Nanobody substitutions against the UPF0301 protein FSZ31_08900

The binder covered a surface of the UPF0301 protein FSZ31_08900, from Pseudomonadota, made up of strands, flanking loops and short stretches of helix. Hydrophobic side chains lay there beside glutamates, an arginine and exposed backbone. The binder, a nanobody (VHH), reached this surface with all three CDR loops. All structures and binding outcomes described here were inferred by computation, and none was measured.

Target sequence: MSALDQLAGHLLLALPTIGDPRFHHSVIAMCSHDEEGALGIDIGSPIEGMTVGDVFTQFDIATTQRFDQPVLFGGPVEPQRGFILHGDDWDTPGALKVAGLWSLSASIETLRAIAAGEGPRDWLLALGYAGWGAGQLEGEIAANAWHIGDYDERCFYREAPRDKWGASFAAQGIDADRISSAAGSA

Starting nanobody: QVQLVESGGGLVQAGGSLRLSCAASGFTFRLHNFGWYRQAPGKEREFVAAIKGLDGSTYYADSVKGRFTISRDNAKNTVYLQMNSLKPEDTAVYYCAVDLSIFLDSELEFDYWGQGTQVTVSS

Predicted complex (target, then binder):
Amino acid sequence: MSALDQLAGHLLLALPTIGDPRFHHSVIAMCSHDEEGALGIDIGSPIEGMTVGDVFTQFDIATTQRFDQPVLFGGPVEPQRGFILHGDDWDTPGALKVAGLWSLSASIETLRAIAAGEGPRDWLLALGYAGWGAGQLEGEIAANAWHIGDYDERCFYREAPRDKWGASFAAQGIDADRISSAAGSA
Amino acid sequence: QVQLVESGGGLVQAGGSLRLSCAASGFTFRLHNFGWYRQAPGKEREFVAAIKGLDGSTYYADSVKGRFTISRDNAKNTVYLQMNSLKPEDTAVYYCAVDLSIFLDSELEFDYWGQGTQVTVSS
């Protein structure tokens, strides 16, 4: 058994060598990782011009307050599929519980509870996900595509999406300006 | 286009076993809920089993619990129904179903259905 193959509950922070622009400054919340592959949700990439309130309107879900939070681009796979990452103060049936740190849900009932002010205290809404086949993530890590970061509740839920990348490095004592400068200067 | 193709049906003696397969294509297989339903002649289609995509939890009709097992193989984009200790009342056309909704209902509701595969259990 290899503990290094179990990245569920960790963050992947995109490094300058990643060539795919869809993952620039991404912060991937790793939801599962095993011998068959991996799945994660990018929590650092907002969908321009789309708020959670817009999603409630699209699904005819009445709200008790305004929801201006951005909807996240969770990754390129099934980019219209909706996902909710949320804290453990809410129990969504069928949700994937990740390392005791967060739950990954696709539940419309959880979405309705949030709209009614009755859902989890902390949550994020994303469309799409990032997926890896067997061995693929391990190869990308070996190729310096990703820095493995630790979960930090404040960075996860409370930092603005575009600030999460830098904040996650800072939480580990790493100066994000030096990371970005290396990408620009070679 | 979305396709679900069932296979593995046939004629089997009571007490026997069959394994049904449902090959999925036309969508990204991972993370979707899948179900098996069956319909005997002159009866309404009834729930048999389901597997949720996110946590892998499984659900069974009382009439098959302990005898049938639903499973999935993400690498092969295939859902299985292992049917053991078969009884004549299990005779039916078995259908595979998938839920492709943007957000999932806690009630297992399915959008797309296969053509079905016949299972006949003789005494």
């Amino acid at each position: 058994m290899s503990a290094l193959d179990q990245l569920a509950g960790h963050l992947l922070l995109a490094l300058p060598t990643i060539g795919d622009p869809r993952f620039h400054h991404s912060v991937i919340a790793m939801c599962s990782h095993d011998e068959e592959g991996a799945l994660g949700i990018d929590i650092g990439s907002p969908i321009e011009g789309m708020t959670v309130g817009d999603v409630f309107t699209q699904f005819d879900i009445a709200t008790t307050q305004r929801f201006d939070q951005p909807v996240l681009f969770g990754g390129p796979v099934e980019p219209q599929r909706g996902f909710i990452l949320h804290g453990d103060d809410w129990d969504t049936p069928g949700a994937l519980k990740v390392a005791g740190l967060w739950s990954l849900s696709a539940s419309i009932e959880t979405l309705r509870a949030i709209a009614a002010g009755e859902g989890p205290r902390d949550w994020l809404l994303a469309l799409g996900y990032a997926g890896w086949g067997a061995g693929q993530l391990e190869g990308e890590i070996a190729a310096n595509a990703w820095h493995i970061g630790d979960y930090d509740e404040r960075c996860f839920y409370r930092e603005a999406p575009r600030d999460k990348w830098g904040a996650s490095f800072a939480a580990q004592g790493i100066d994000a300006d030096r990371i970005s400068s290396a990408a620009g200067s070679a | 286009q979305v396709q679900l193709v069932e296979s593995g049906g046939g004629l089997v003696q009571a007490g026997g076993s069959l394994r049904l397969s449902c090959a999925a294509s036309g969508f990204t297989f991972r993370l979707h809920n899948f179900g098996w339903y069956r319909q005997a002649p002159g009866k309404e289609r009834e729930f048999v089993a389901a597997i949720k995509g996110l946590d892998g939890s499984t659900y069974y009709a009382d009439s098959v619990k302990g005898r049938f097992t639903i499973s999935r193989d993400n690498a092969k984009n295939t859902v299985y129904l292992q049917m053991n200790s078969l009884k004549p009342e299990d005779t039916a056309v078995y259908y595979c179903a998938v839920d492709l909704s943007i957000f999932l209902d806690s009630e297992l509701e399915f959008d797309y259905w296969g053509q079905g595969t016949q299972v006949t259990v003789s005494s």

Residues are numbered sequentially along each chain, without an antibody numbering scheme. Each design made a substitution in the baseline, meaning the best design up to that point, and was compared with it.

Design 1. H32->S replaced a CDR1 histidine that hydrogen-bonded to and packed against target loop residues E78 and R81. The result was a large predicted loss. No reliable pose emerged, plausibly because serine is too short to span these charged side chains and offers little surface for packing.

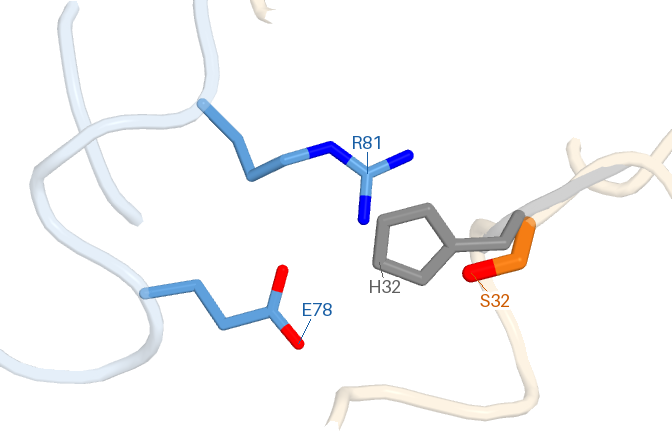
Close-up of H32->S with target E78 and R81, showing the old side chain in gray, the new one in orange and target residues in blue. Each close-up shows one of several predicted models, with close polar atoms joined by dashes; the discussion ignores those that don't recur across predictions.

Design 2. S106->G removed the side chain of a CDR3 serine that hydrogen-bonded to target E109 through both its hydroxyl and its backbone. A predicted loss followed, and the complex could not be modelled with confidence. Glycine cannot donate the side-chain bond, and its flexibility may also have loosened the loop.

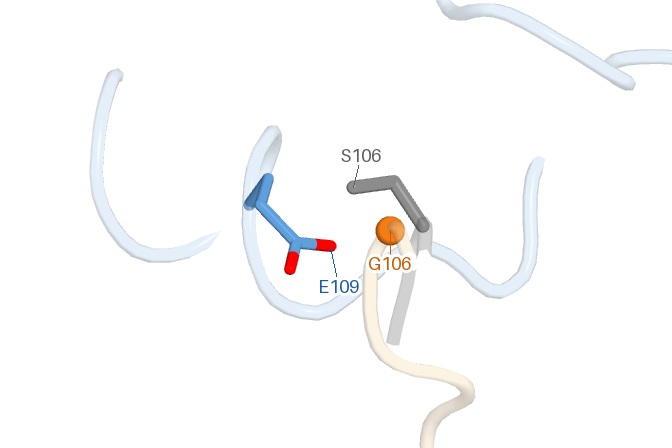
Close-up of S106->G with target E109.

Design 3. T28->K put a long, positive side chain in place of a CDR1 threonine that rested on target V77 and E78. The predicted loss was large, and the binder's placement became uncertain. Lysine might have paired with the glutamate, but any such attraction apparently did not make up for losing the compact threonine.

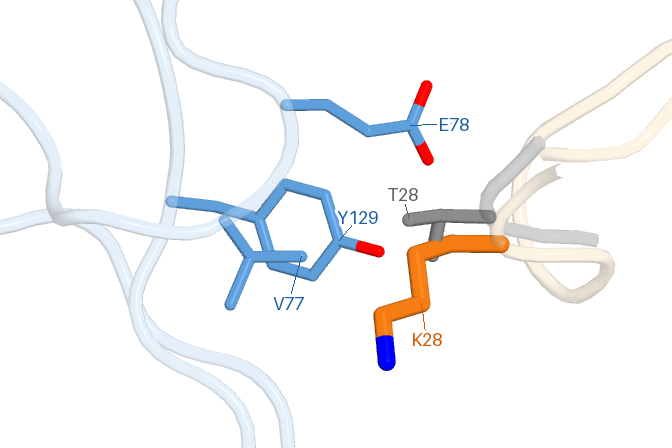
Close-up of T28->K with target V77, E78 and Y129.

Design 4. L54->V shortened a CDR2 leucine that lay against target L104, S105 and A106. This brought a large predicted loss, with no dependable pose. Valine is also hydrophobic, but it branches closer to the backbone and probably could not reach across the same patch.

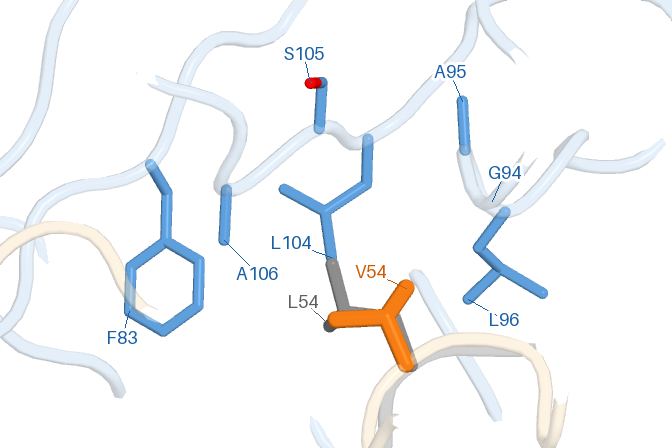
Close-up of L54->V with target F83, G94, A95, L96, L104, S105 and A106.

Design 5. I102->V trimmed a CDR3 isoleucine that packed on target F59 and shared a backbone hydrogen bond with target G82. Predicted binding was essentially unchanged, and the baseline was kept. The valine only grazed target R81, which suggested that the isoleucine's contacts were dispensable.

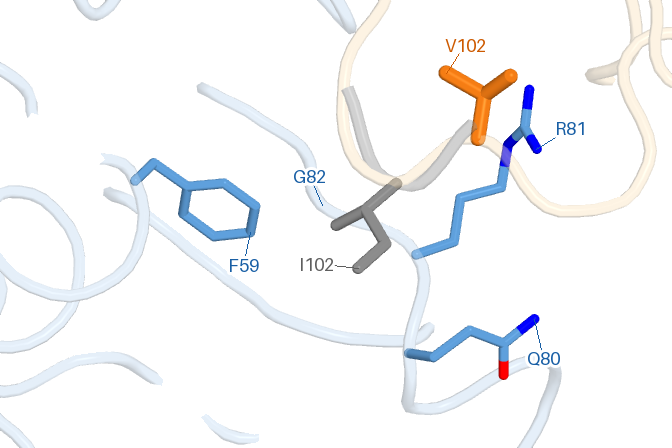
Close-up of I102->V with target F59, Q80, R81 and G82.

Design 6. T28->I exchanged the CDR1 threonine beside target V77 and E78 for a larger, nonpolar residue with similar branching. The computation gave a large predicted loss and no trustworthy pose. Since both isoleucine and lysine fared poorly, the position may have needed threonine's small size, its hydroxyl or both.

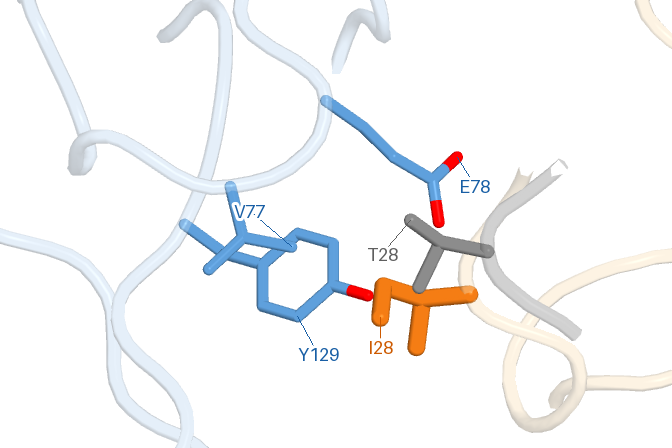
Close-up of T28->I with target V77, E78 and Y129.

Design 7. H32->Y placed a larger ring where the CDR1 histidine bonded to and packed on target E78 and R81. The outcome was a predicted loss, though a smaller one than with serine. The pose was again unresolved. A ring may have preserved some packing, but tyrosine's distant hydroxyl was unlikely to reproduce the bonding geometry of histidine.

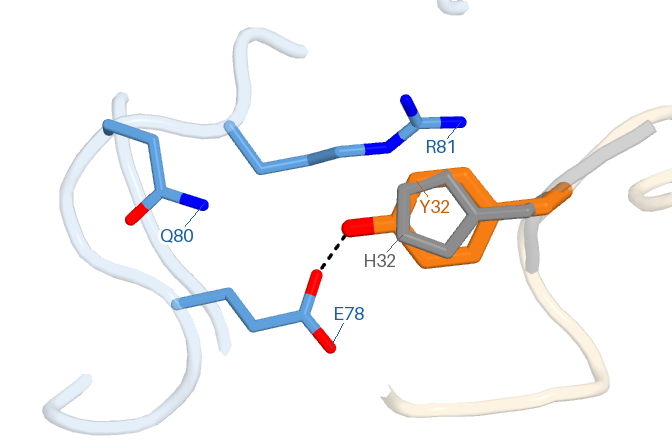
Close-up of H32->Y with target E78, Q80 and R81.

Design 8. F103->L altered the CDR3 phenylalanine that sat in a hydrophobic pocket formed by target F59, G82, I84, I108, L111 and L125. It produced a predicted loss and left the binding mode in doubt. Leucine is smaller and lacks a flat aromatic face, so it probably filled the pocket less well.

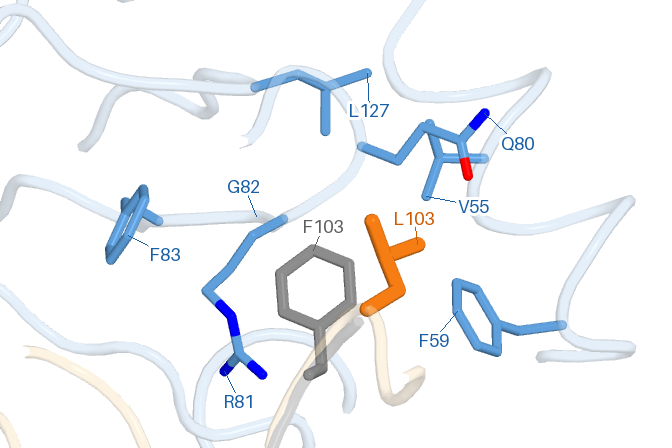
Close-up of F103->L with target V55, F59, Q80, R81, G82, F83 and L127.

Design 9. R30->H replaced a CDR1 arginine that hydrogen-bonded to the backbone of target A38 and packed along target L39. A large predicted loss resulted, without a well-defined complex. Histidine is shorter and mostly neutral, and it likely could not reach the backbone on this acidic stretch of the target.

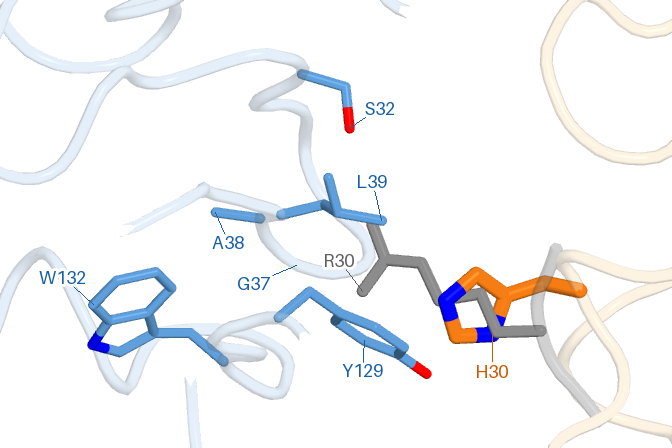
Close-up of R30->H with target S32, G37, A38, L39, Y129 and W132.

Design 10. D55->E lengthened a CDR2 aspartate that packed against target loop residue G94. This registered as a predicted loss, and no pose could be assigned with confidence. The charge was the same, so the extra length was the likely difficulty so close to the target backbone.

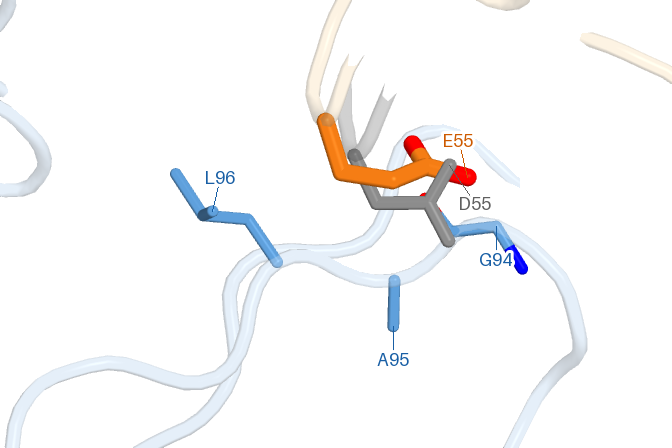
Close-up of D55->E with target G94, A95 and L96.

Design 11. L31->R introduced a charge at a CDR1 leucine that packed on target L39, F83 and Y129 while its backbone bonded to target R81. The substitution gave a predicted loss and an unreliable pose. A positive group was probably ill suited to this largely hydrophobic patch, particularly with the target's arginine nearby.

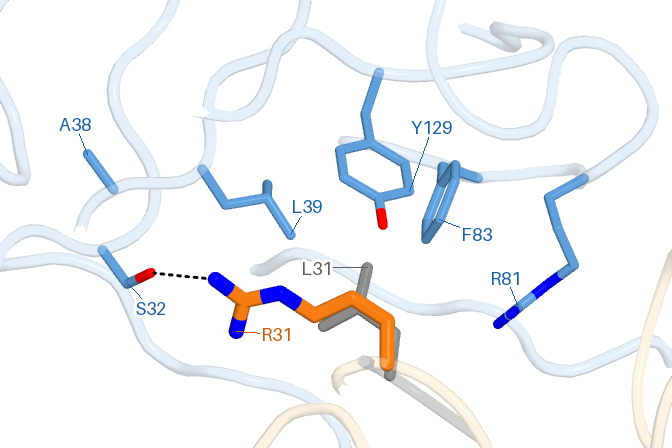
Close-up of L31->R with target S32, A38, L39, R81, F83 and Y129.

Design 12. L54->P put proline in place of the CDR2 leucine that covered target L104, S105 and A106. The predicted loss was large, and the binder found no convincing position. Like valine, proline lacks leucine's reach, and its constrained backbone may also have distorted the loop.

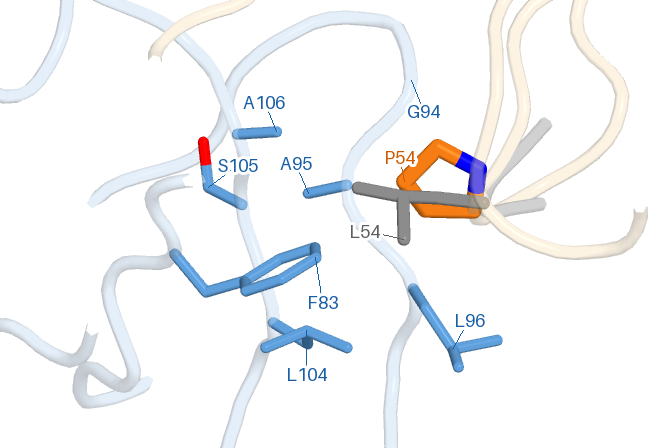
Close-up of L54->P with target F83, G94, A95, L96, L104, S105 and A106.

Design 13. L31->Y placed an aromatic ring at the CDR1 leucine that touched target L39, F83 and Y129 and made a backbone bond to target R81. It yielded a large predicted gain and became the baseline. The tyrosine kept these contacts except for F83. Binder R30 gained a hydrogen bond to the backbone of target E36, binder framework residue N74 also bonded to E36, and binder D55 reached target L96, while binder T28 left target V77. Unlike arginine, the uncharged ring apparently suited the hydrophobic patch, and it may have reseated the binder in a way that allowed the new bonds.

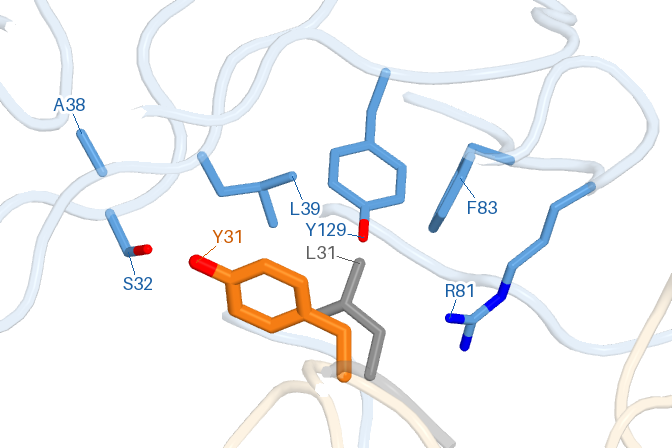
Close-up of L31->Y with target S32, A38, L39, R81, F83 and Y129.

Design 14. D55->S shortened and neutralized the CDR2 aspartate, which now packed on target G94 and L96. A predicted loss left the baseline in place. Serine retained only the G94 contact. Binder K52 lost a hydrogen bond to the backbone of target P93, and binder F103 moved off target S107. New packing of binder R30 on target E36 and binder L54 on target F83 evidently did not compensate. Serine may simply have been too small to fit this loop.

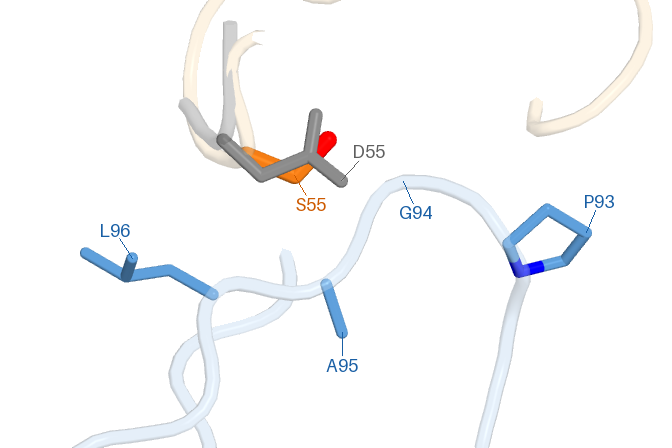
Close-up of D55->S with target P93, G94, A95 and L96.

Design 15. I102->T made a smaller, polar residue of the CDR3 isoleucine that packed on target F59 and bonded through its backbone to target G82. The predicted gain made this design the baseline. Threonine only brushed target R81. The neighboring binder F103 took up the backbone bond to target G82 and gained target V55, but lost target I84 and S107. Binder R30 packed on target E36, and binder K52 lost its bond to target P93. These mixed shifts did not clearly explain the gain. Similarly shaped valine had been neutral on an earlier baseline, so the hydroxyl may have mattered.

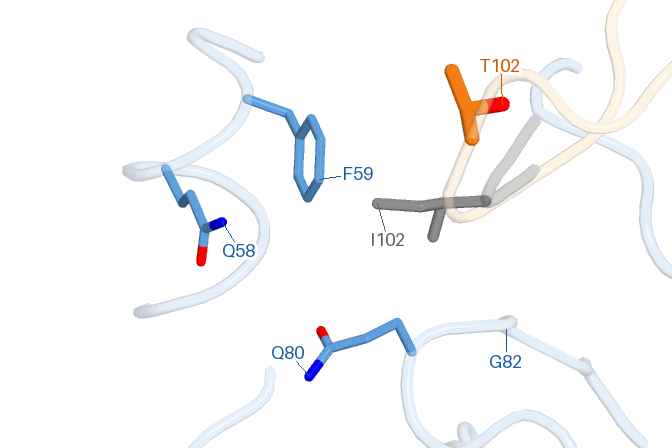
Close-up of I102->T with target Q58, F59, Q80 and G82.

Design 16. L104->A cut back a CDR3 leucine of the binder that packed on target G82, A106, S107, I108 and L111. The result was a predicted gain, and it was carried forward. The alanine made backbone hydrogen bonds to target A106 and I108. Binder T102 now packed on target F59 and bonded to the backbone of target Q80, and binder K52 regained target P93. Binder F103 gave up its backbone bond to target G82 and a contact with target L127, and binder R30 stopped packing on target E36. Removing bulk probably let the CDR3 backbone settle more closely against the target.

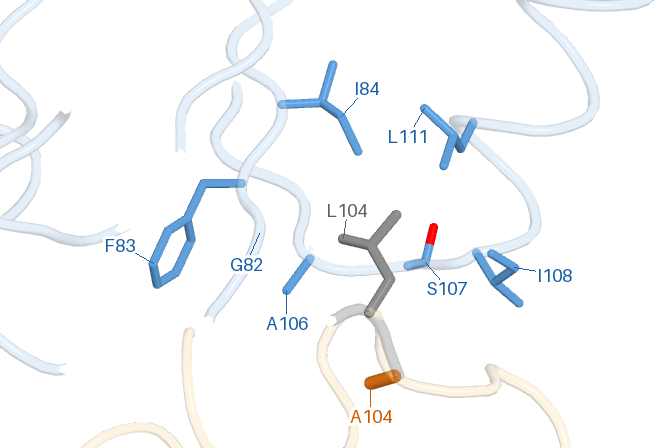
Close-up of L104->A with target G82, F83, I84, A106, S107, I108 and L111.

Design 17. D55->Q substituted a longer, neutral amide for the CDR2 aspartate on target G94 and L96. This caused a large predicted loss. Glutamine made only faint contact with target G94, A95 and L96, and binder K52 lost target P93 and G94. Binder L54 shifted from target S105 toward target F83 and L96, bonding to the backbone of target G94. As with glutamate, the added length seemed to be the problem, here apparently displacing CDR2.

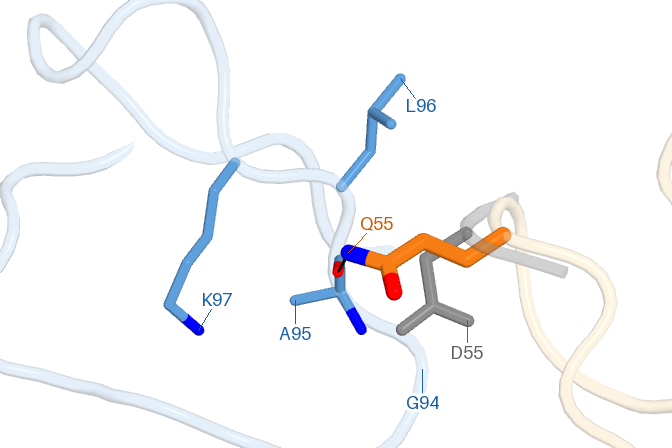
Close-up of D55->Q with target G94, A95, L96 and K97.

Design 18. D55->N removed the charge but kept the size of the CDR2 aspartate that lay on target G94 and L96. No appreciable change in binding was predicted, and the baseline stood. Asparagine packed on target G94, A95 and L96 and hydrogen-bonded to the backbone of target P93 and A95. Binder Y59 replaced binder K52 in bonding to P93. The added contacts brought no net benefit, but the comparison with serine, glutamate and glutamine suggested that size mattered more than charge.

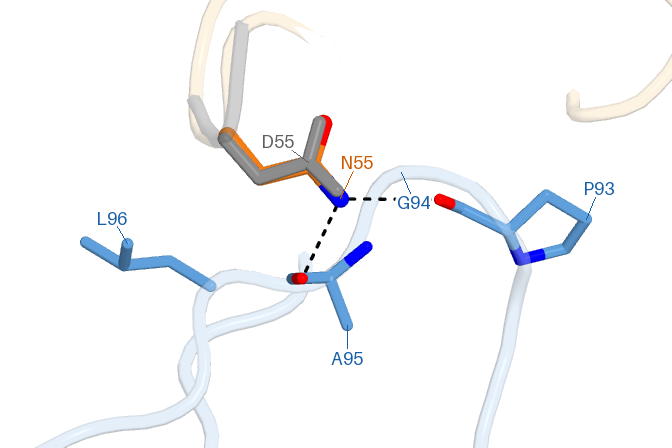
Close-up of D55->N with target P93, G94, A95 and L96.

The best design overall was design 16, which carried L31->Y + I102->T + L104->A. It showed a large predicted gain over the starting nanobody, and its interface was modelled with confidence.

Final nanobody: QVQLVESGGGLVQAGGSLRLSCAASGFTFRYHNFGWYRQAPGKEREFVAAIKGLDGSTYYADSVKGRFTISRDNAKNTVYLQMNSLKPEDTAVYYCAVDLSTFADSELEFDYWGQGTQVTVSS

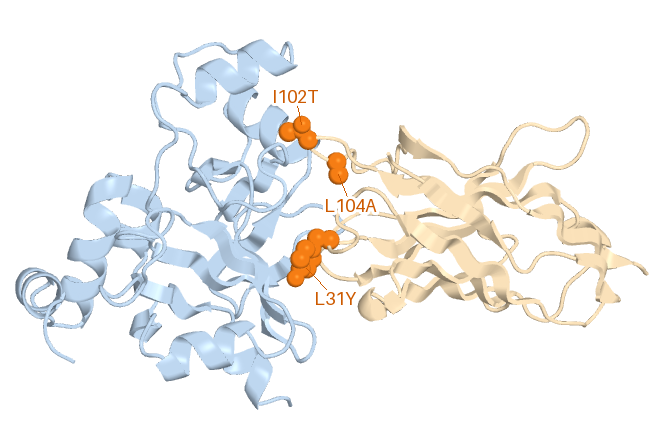
The whole final complex, with the target in pale blue, the binder in pale orange and the side chains that differ from the start as orange spheres.

For this target, the predictions favored a CDR3 with aromatic F103 in the pocket lined by target V55, F59, I84, I108, L111 and L125, flanked by small residues. Threonine at binder position 102 could both pack and hydrogen-bond, while alanine at 104 sufficed for backbone pairing with target A106 and I108. Binder S106 supplied a hydroxyl for target E109. Binder D105 remained near that same glutamate, a like-charge pairing that no design tested.

In CDR1, the predictions favored tyrosine at 31 against target L39 and Y129, histidine at 32 against target E78 and R81, a long arginine at 30 reaching the backbone of target E36, and compact threonine at 28. In CDR2, they favored leucine at 54 over target L104 and S105, and aspartate or asparagine at 55 beside target G94 and L96.

By the same predictions, the binder changes to avoid were larger residues at 28, a positive charge at 31, serine or tyrosine at 32, shorter side chains at 30, 54, 103 or 106, and longer or shorter ones at 55.